Nanobody substitutions against a Pam3 plug gp18 domain protein

A proline in a loop near the target's N terminus presents its rigid, nonpolar ring amid a site rich in charged side chains. The target is a cyanophage baseplate Pam3 plug gp18 domain-containing protein from Bacillaceae, and the binder is a nanobody. All structures and changes in binding described here come from computation, not from laboratory measurement.

Target sequence: MRDYVPIEKNRLPERFEMDLAGDTFVFQFNYNKTYDFFTVDLYDYKQNPLVIGEKLVLGVPLWSDLVSDNLPAPTLIPMDESGNTERITFDNFMVTTFLFVDDIAPTQEEPSLESDT

Starting nanobody sequence: QVQLQESGGGLVQAGGSLRLSCTYSGQTLPIYAMGWFRQAPGKERETVATIYMKIGKRQYADAVKGRFTISRDNAKDTVYLEMNSLKPEDTAVYYCASNLNPYDPGRYDNWGQGTQVTVSS

Numbering is sequential along each chain. The starting nanobody binds through CDR2 in the model. Its Tyr52, Ile55 and Lys57 all touch the proline, target Pro6, while its Arg58 lies along the target strand bearing Glu17 and Asp19. Each round tests a substitution against the reference, the best design so far.

Carrying Lys57Ser, the binder is predicted to bind less well than the reference. This CDR2 lysine packs against target Pro6, Phe16 and Met18, hydrogen-bonds to the Pro6 backbone and forms a salt bridge with Glu14. The variant cannot be placed reliably. Serine probably lacks both the reach and the charge for these roles, and the starting design remains the reference.

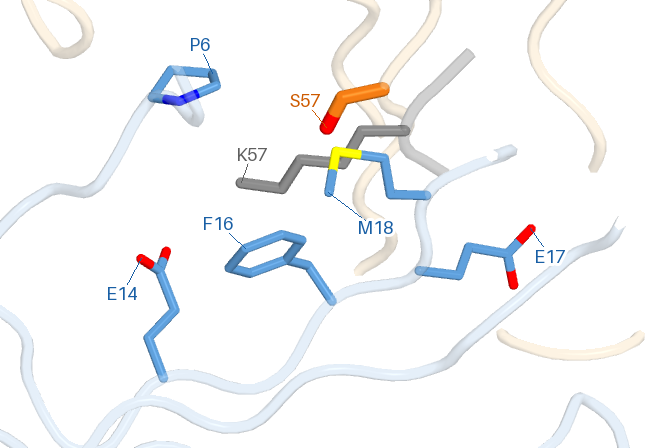
Lys57Ser near target Pro6, Glu14, Phe16 and Met18, with the old side chain in gray, the new one in orange and target residues in blue. In every panel, a dashed line is a polar contact in that particular model; the text counts only contacts that most of the models share.

Once Tyr52Asn is introduced in CDR2, the nanobody becomes a weaker predicted binder. The tyrosine rests against target Pro6, whereas the asparagine variant has no dependable bound position. Aromatic rings pair well with proline, and a small polar amide is likely a poor replacement for that surface. Tyr52 stays.

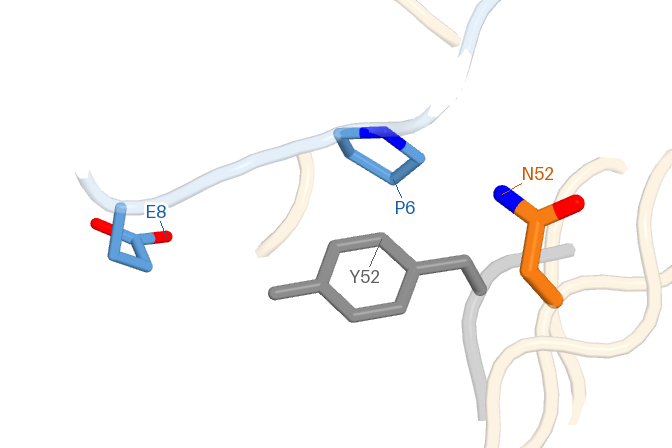
Tyr52Asn near target Pro6 and Glu8.

Arg58Gly counts as a loss for predicted binding. The arginine pairs its backbone with that of target Glu17 and forms a salt bridge with Asp19. With glycine, the binding geometry becomes uncertain. Removing the charge and loosening the CDR2 backbone could both contribute, and the substitution is dropped.

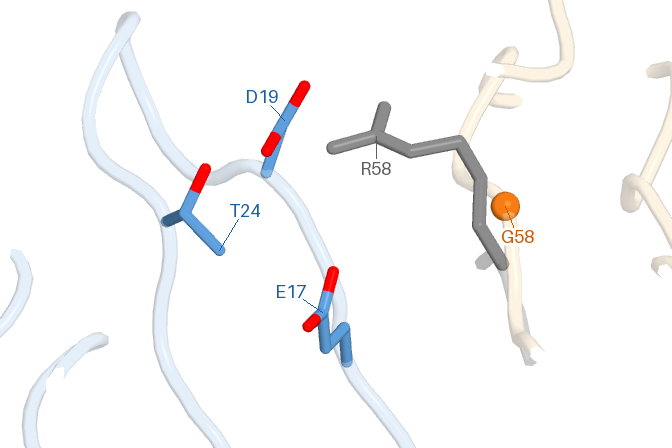
Arg58Gly near target Glu17, Asp19 and Thr24, with the variant superimposed on the earlier design's pose.

Swapped into the reference, Gly106Arg leaves predicted binding about the same. The CDR3 glycine has no consistent contact with the target. Arginine reaches target Glu8 to form a salt bridge, but it also brings a positive charge close to target Arg11. Attraction and repulsion may cancel, and the reference is unchanged.

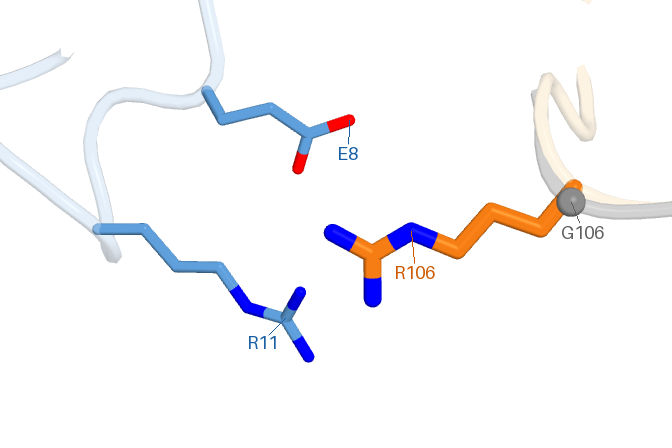
Gly106Arg near target Glu8 and Arg11, with the old binder superimposed on the new pose.

With Ile55Leu, the binder is greatly improved in predicted binding. Isoleucine at this CDR2 position touches target Tyr4, Val5, Pro6, Met18 and Val101. Leucine packs against Asp3, Val5 and Met18 and makes a backbone-to-backbone hydrogen bond with Asp19. Elsewhere, binder Tyr52 gains a hydrogen bond to target Glu8, and binder Lys54 settles against target Tyr4. Moving the side-chain branch one carbon outward may let the whole loop seat better. This variant becomes the reference.

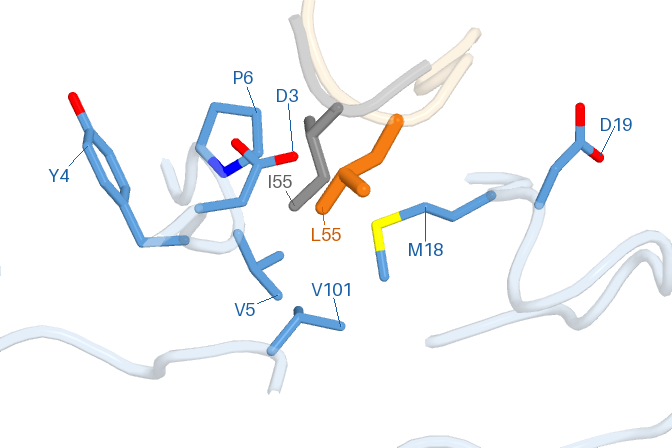
Ile55Leu among target Asp3, Tyr4, Val5, Pro6, Met18, Asp19 and Val101.

Once Arg58His is introduced, the nanobody is expected to be a much weaker binder. In the new reference, Arg58 packs against target Glu17 and forms salt bridges with both Glu17 and Asp19, in addition to its backbone pairing. The histidine variant yields no reliable complex. Shorter and mostly uncharged at neutral pH, histidine probably cannot serve the two carboxylates, and it is not kept.

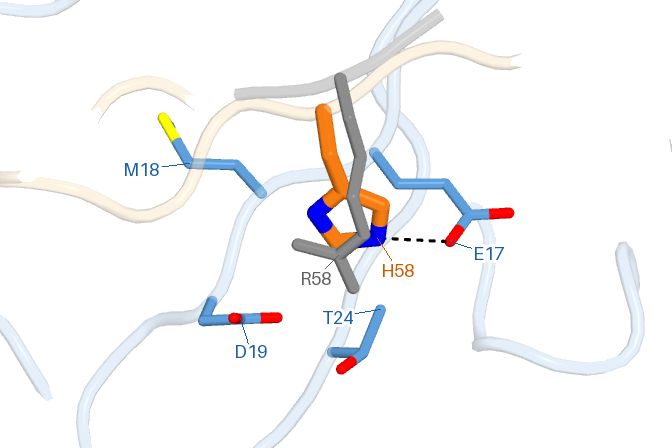
Arg58His near target Glu17, Met18, Asp19 and Thr24.

Arg58Asn ranks as a large loss for predicted binding. Its placement on the target is also unresolved. An amide can donate hydrogen bonds, but it offers no positive charge to target Glu17 and Asp19, so polarity alone appears insufficient. The reference keeps its arginine.

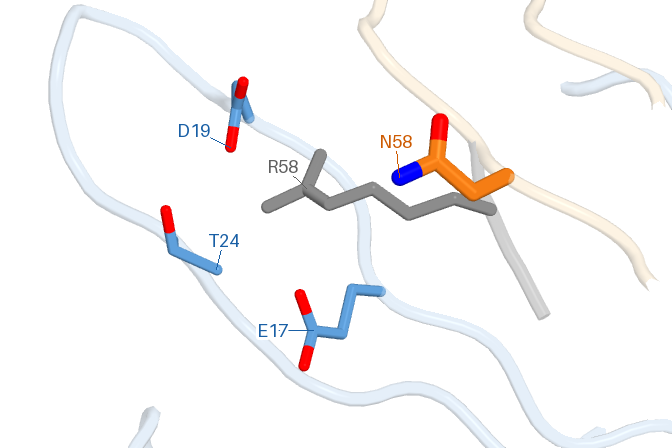
Arg58Asn near target Glu17, Asp19 and Thr24.

Placed in the reference, Arg58Ser sharply impairs modelled binding. No trustworthy pose emerges, and the substitution is discarded. Glycine, histidine, asparagine and serine all have the backbone groups needed to pair with target Glu17, so their shared decline points to the long, charged arginine side chain.

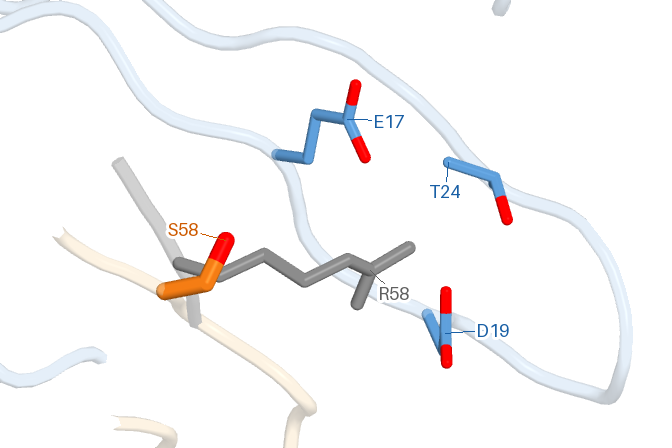
Arg58Ser near target Glu17, Asp19 and Thr24.

Carrying Tyr52Lys, the binder is strongly impaired in predicted binding. Tyr52 now both packs against target Pro6 and hydrogen-bonds to Glu8. Lysine could in principle pair with that glutamate, yet the variant finds no well-defined position. A flexible chain seems unable to stand in for the ring, and the tyrosine is retained.

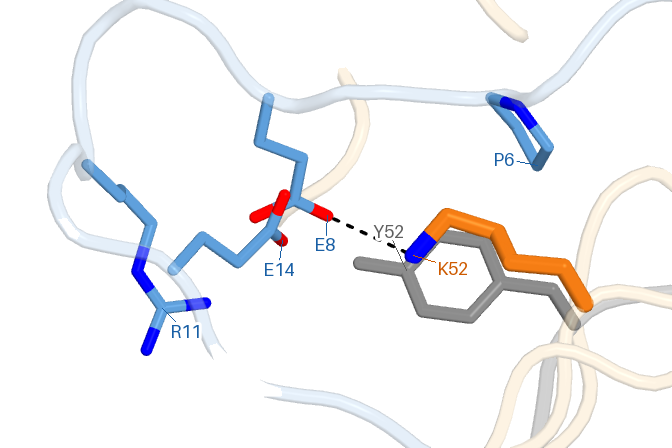
Tyr52Lys near target Pro6, Glu8, Arg11 and Glu14.

Once Tyr52Arg is introduced, the nanobody is predicted to bind more weakly. Arginine preserves packing against target Pro6 but loses the hydrogen bond to Glu8, and binder Gln59 loses its hydrogen bond to the backbone of target Arg15. Tyrosine stays, apparently combining a flat surface and a well-placed donor in a way that asparagine, lysine and arginine do not.

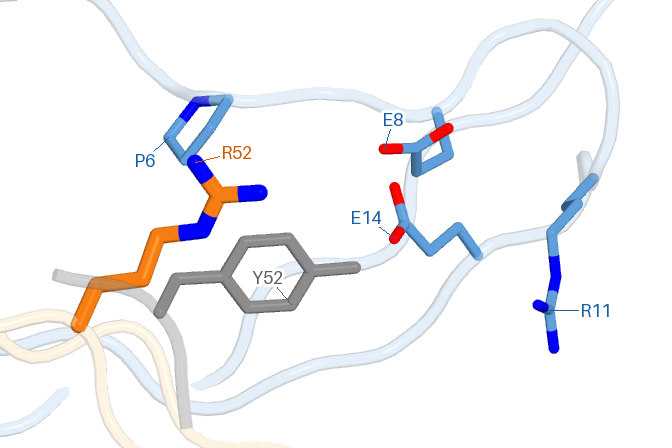
Tyr52Arg near target Pro6, Glu8, Arg11 and Glu14.

Tyr32Met is roughly neutral for predicted binding. This CDR1 tyrosine hydrogen-bonds to target Glu8, while methionine only grazes target Tyr4. Binder Lys54 also loses its packing against Tyr4. These contacts seem dispensable here, perhaps because binder Tyr52 also engages Glu8. The reference is unchanged.

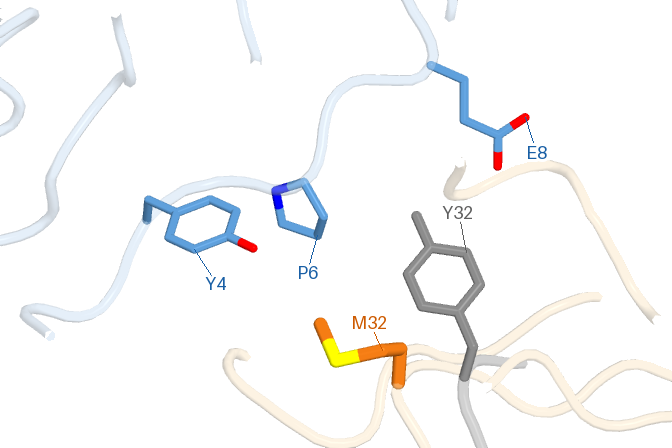
Tyr32Met near target Tyr4, Pro6 and Glu8.

Swapped into the reference, Gly106Asp greatly boosts predicted binding. Where glycine makes no lasting contact, aspartate forms a salt bridge with target Arg11. The neighbouring binder Pro105 also packs against Arg11, although binder Gln59 loses a hydrogen bond to target Glu14. The contrast with Gly106Arg, tested on an earlier reference, suggests that this CDR3 position benefits from a charge complementary to Arg11. The new reference carries Ile55Leu + Gly106Asp.

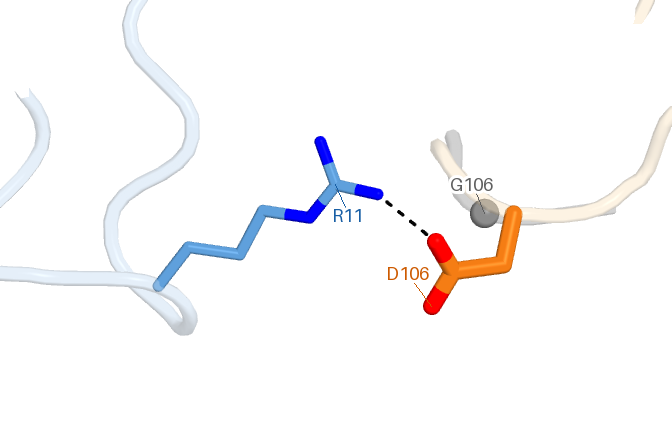
Gly106Asp beside target Arg11.

With the reversion Leu55Ile, the binder is far poorer in predicted binding. Isoleucine keeps the packing against target Val5 and Met18 and the backbone bond to Asp19, and it exchanges contact with Asp3 for Val101. Binder Lys54 gains packing against Asp3, and binder Gln59 regains its bond to Glu14. However, binder Tyr32 and Tyr52 both lose their hydrogen bonds to target Glu8, and Tyr52 no longer packs against it. Leucine is retained, and its advantage may lie in how it positions the rest of the interface, since the Asp19 bond survives the reversion.

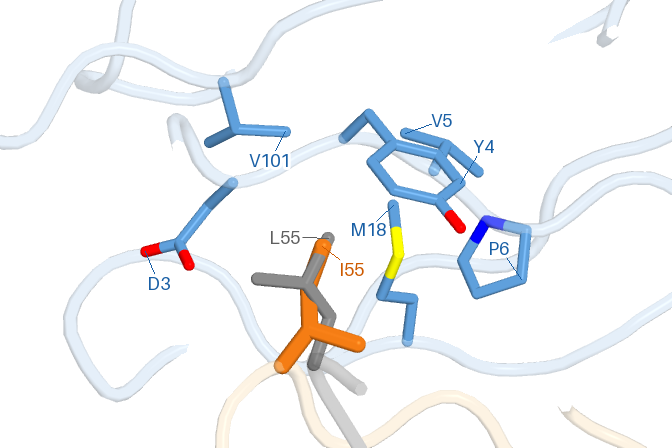
Leu55Ile among target Asp3, Tyr4, Val5, Pro6, Met18 and Val101.

Once Gly56Gln is introduced, the nanobody is neither clearly tighter nor clearly weaker in the prediction. The CDR2 glycine only brushes target Glu17 and Met18, whereas glutamine packs against Asp19. Binder Gln59 recovers its hydrogen bond to target Glu14, but binder Arg58 loses one to target Thr24. The position appears to have room for a side chain without profiting from this one, and glycine stays.

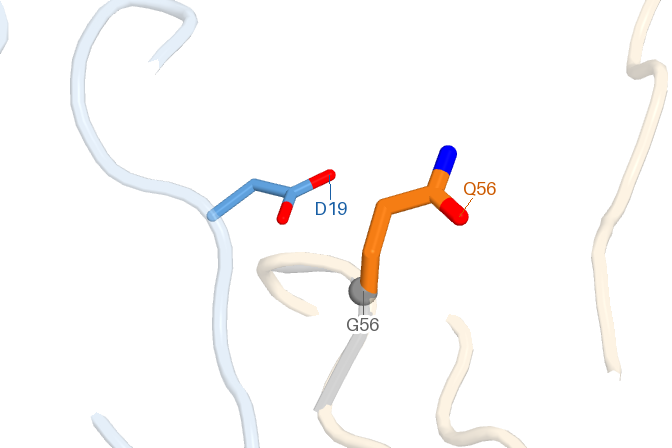
Gly56Gln beside target Asp19.

Lys54Ser registers as a loss for predicted binding. This CDR2 lysine forms a salt bridge with target Asp3 and lies across Tyr4 and Pro6. Serine makes only slight contact with Asp3, and binder Leu55 loses its own packing there. Binder Gln59 regains its bond to target Glu14, which does not appear to compensate. Because charge and length are removed together, this round cannot separate their roles. Lys54 is kept.

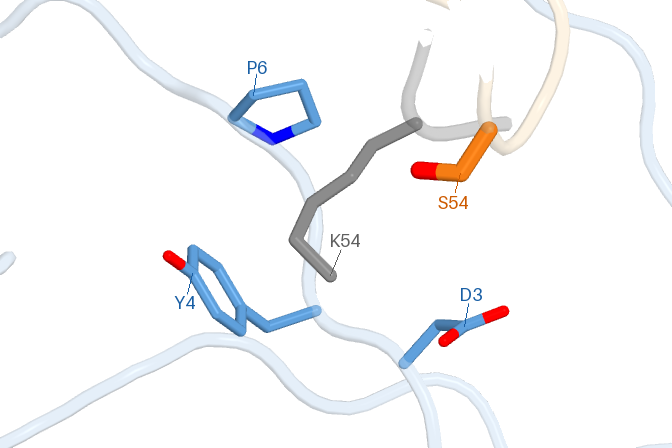
Lys54Ser near target Asp3, Tyr4 and Pro6.

Placed in the reference, Leu55Tyr impairs predicted binding. Tyrosine hydrogen-bonds to target Asp3, packs against Asp3, Met18, Leu20 and Val101, and keeps the backbone bond to Asp19, but it loses leucine's contact with Val5. The contacts do not readily explain the decline. Together with the isoleucine result, it suggests that exact shape matters more here than added bulk, and leucine stays.

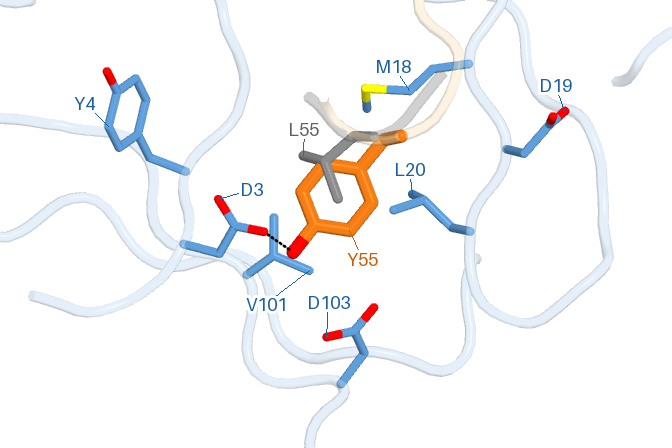
Leu55Tyr among target Asp3, Tyr4, Met18, Asp19, Leu20 and Val101.

Carrying Lys54Leu, the binder is essentially unchanged in predicted binding. Leucine gives up the salt bridge with target Asp3 but packs against Asp3, Tyr4 and Pro6. Set beside the serine result, this implies that covering the target loop matters more than carrying a charge. The reference keeps lysine.

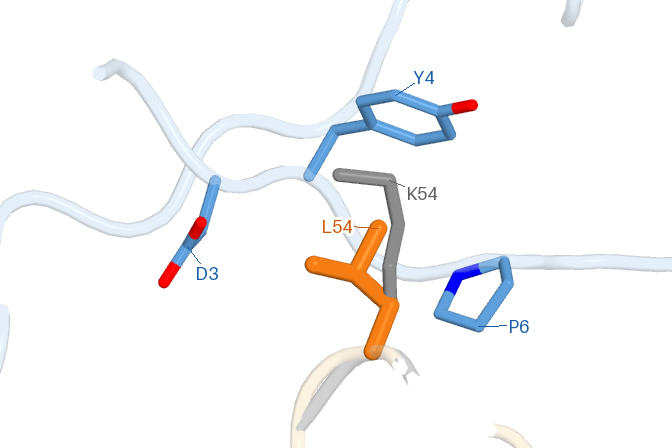
Lys54Leu near target Asp3, Tyr4 and Pro6.

Once Lys54Arg is introduced, the nanobody is expected to bind about as well as the reference. Arginine reproduces both the salt bridge with target Asp3 and the packing against Tyr4 and Pro6. This fits a position that accepts several side chains large enough to cover the loop, and the reference is again unchanged.

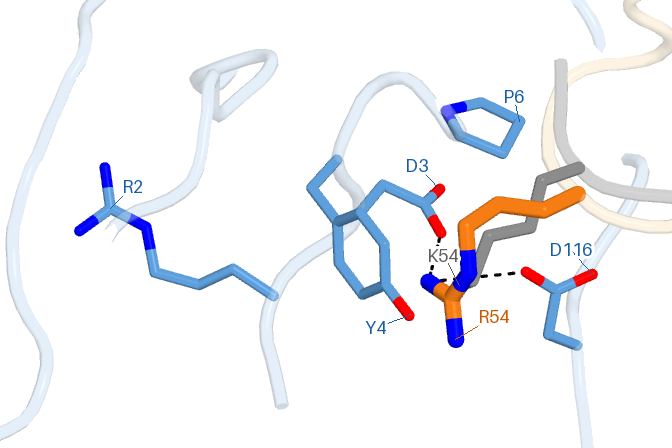
Lys54Arg near target Arg2, Asp3, Tyr4 and Pro6.

Asn99Arg counts as a gain for predicted binding. The CDR3 asparagine has no persistent target contact, whereas arginine forms a salt bridge with target Glu8. Binder Tyr32 gives up its hydrogen bond to Glu8 and packs against Pro6 instead. Binder Gln59 regains its bond to target Glu14, and binder Arg58 loses its bond to Thr24. Glu8 probably benefits from a charged partner that, unlike arginine at position 106, shows no close approach to target Arg11. The substitution is carried forward.

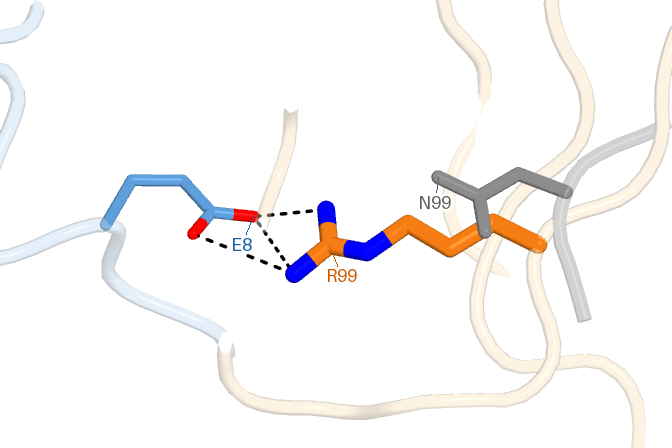
Asn99Arg beside target Glu8.

The best design overall carries Ile55Leu + Gly106Asp + Asn99Arg. Its predicted binding is far better than that of the starting nanobody, and its interface is modelled with confidence.

Final nanobody sequence: QVQLQESGGGLVQAGGSLRLSCTYSGQTLPIYAMGWFRQAPGKERETVATIYMKLGKRQYADAVKGRFTISRDNAKDTVYLEMNSLKPEDTAVYYCASRLNPYDPDRYDNWGQGTQVTVSS

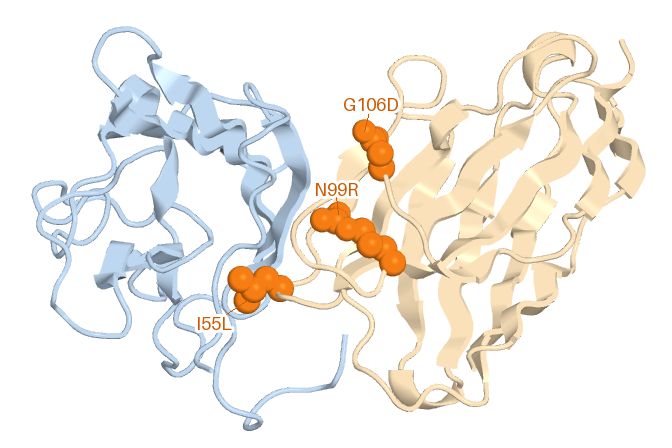
The whole final complex, with the target in pale blue, the binder in pale orange and the side chains that differ from the start as orange spheres.

For this target, the predictions favor an interface carried by CDR2. Binder position 52 suits a tyrosine that packs against target Pro6 and hydrogen-bonds to Glu8. Position 54 needs enough side chain to cover target Tyr4 and Pro6, with lysine, arginine and leucine about equal. Position 55 prefers leucine against target Val5, Met18 and Val101. Long, positively charged side chains are favored at 57 and 58, with lysine reaching target Glu14 and arginine bridging Glu17 and Asp19. Binder Gln59 also contacts target Glu14, Arg15 and Phe16, though its importance is untested.

In CDR3, the predictions favor charges matched to their nearest partners: arginine at 99 for target Glu8, and aspartate at 106 for target Arg11. Binder positions 32 and 56 tolerate the one substitution tried at each. The changes to avoid are serine at 54 or 57, shorter neutral residues at 58, asparagine or a basic residue at 52, and isoleucine or tyrosine at 55. A positive charge at 106, beside target Arg11, brings no predicted benefit even when it forms a salt bridge.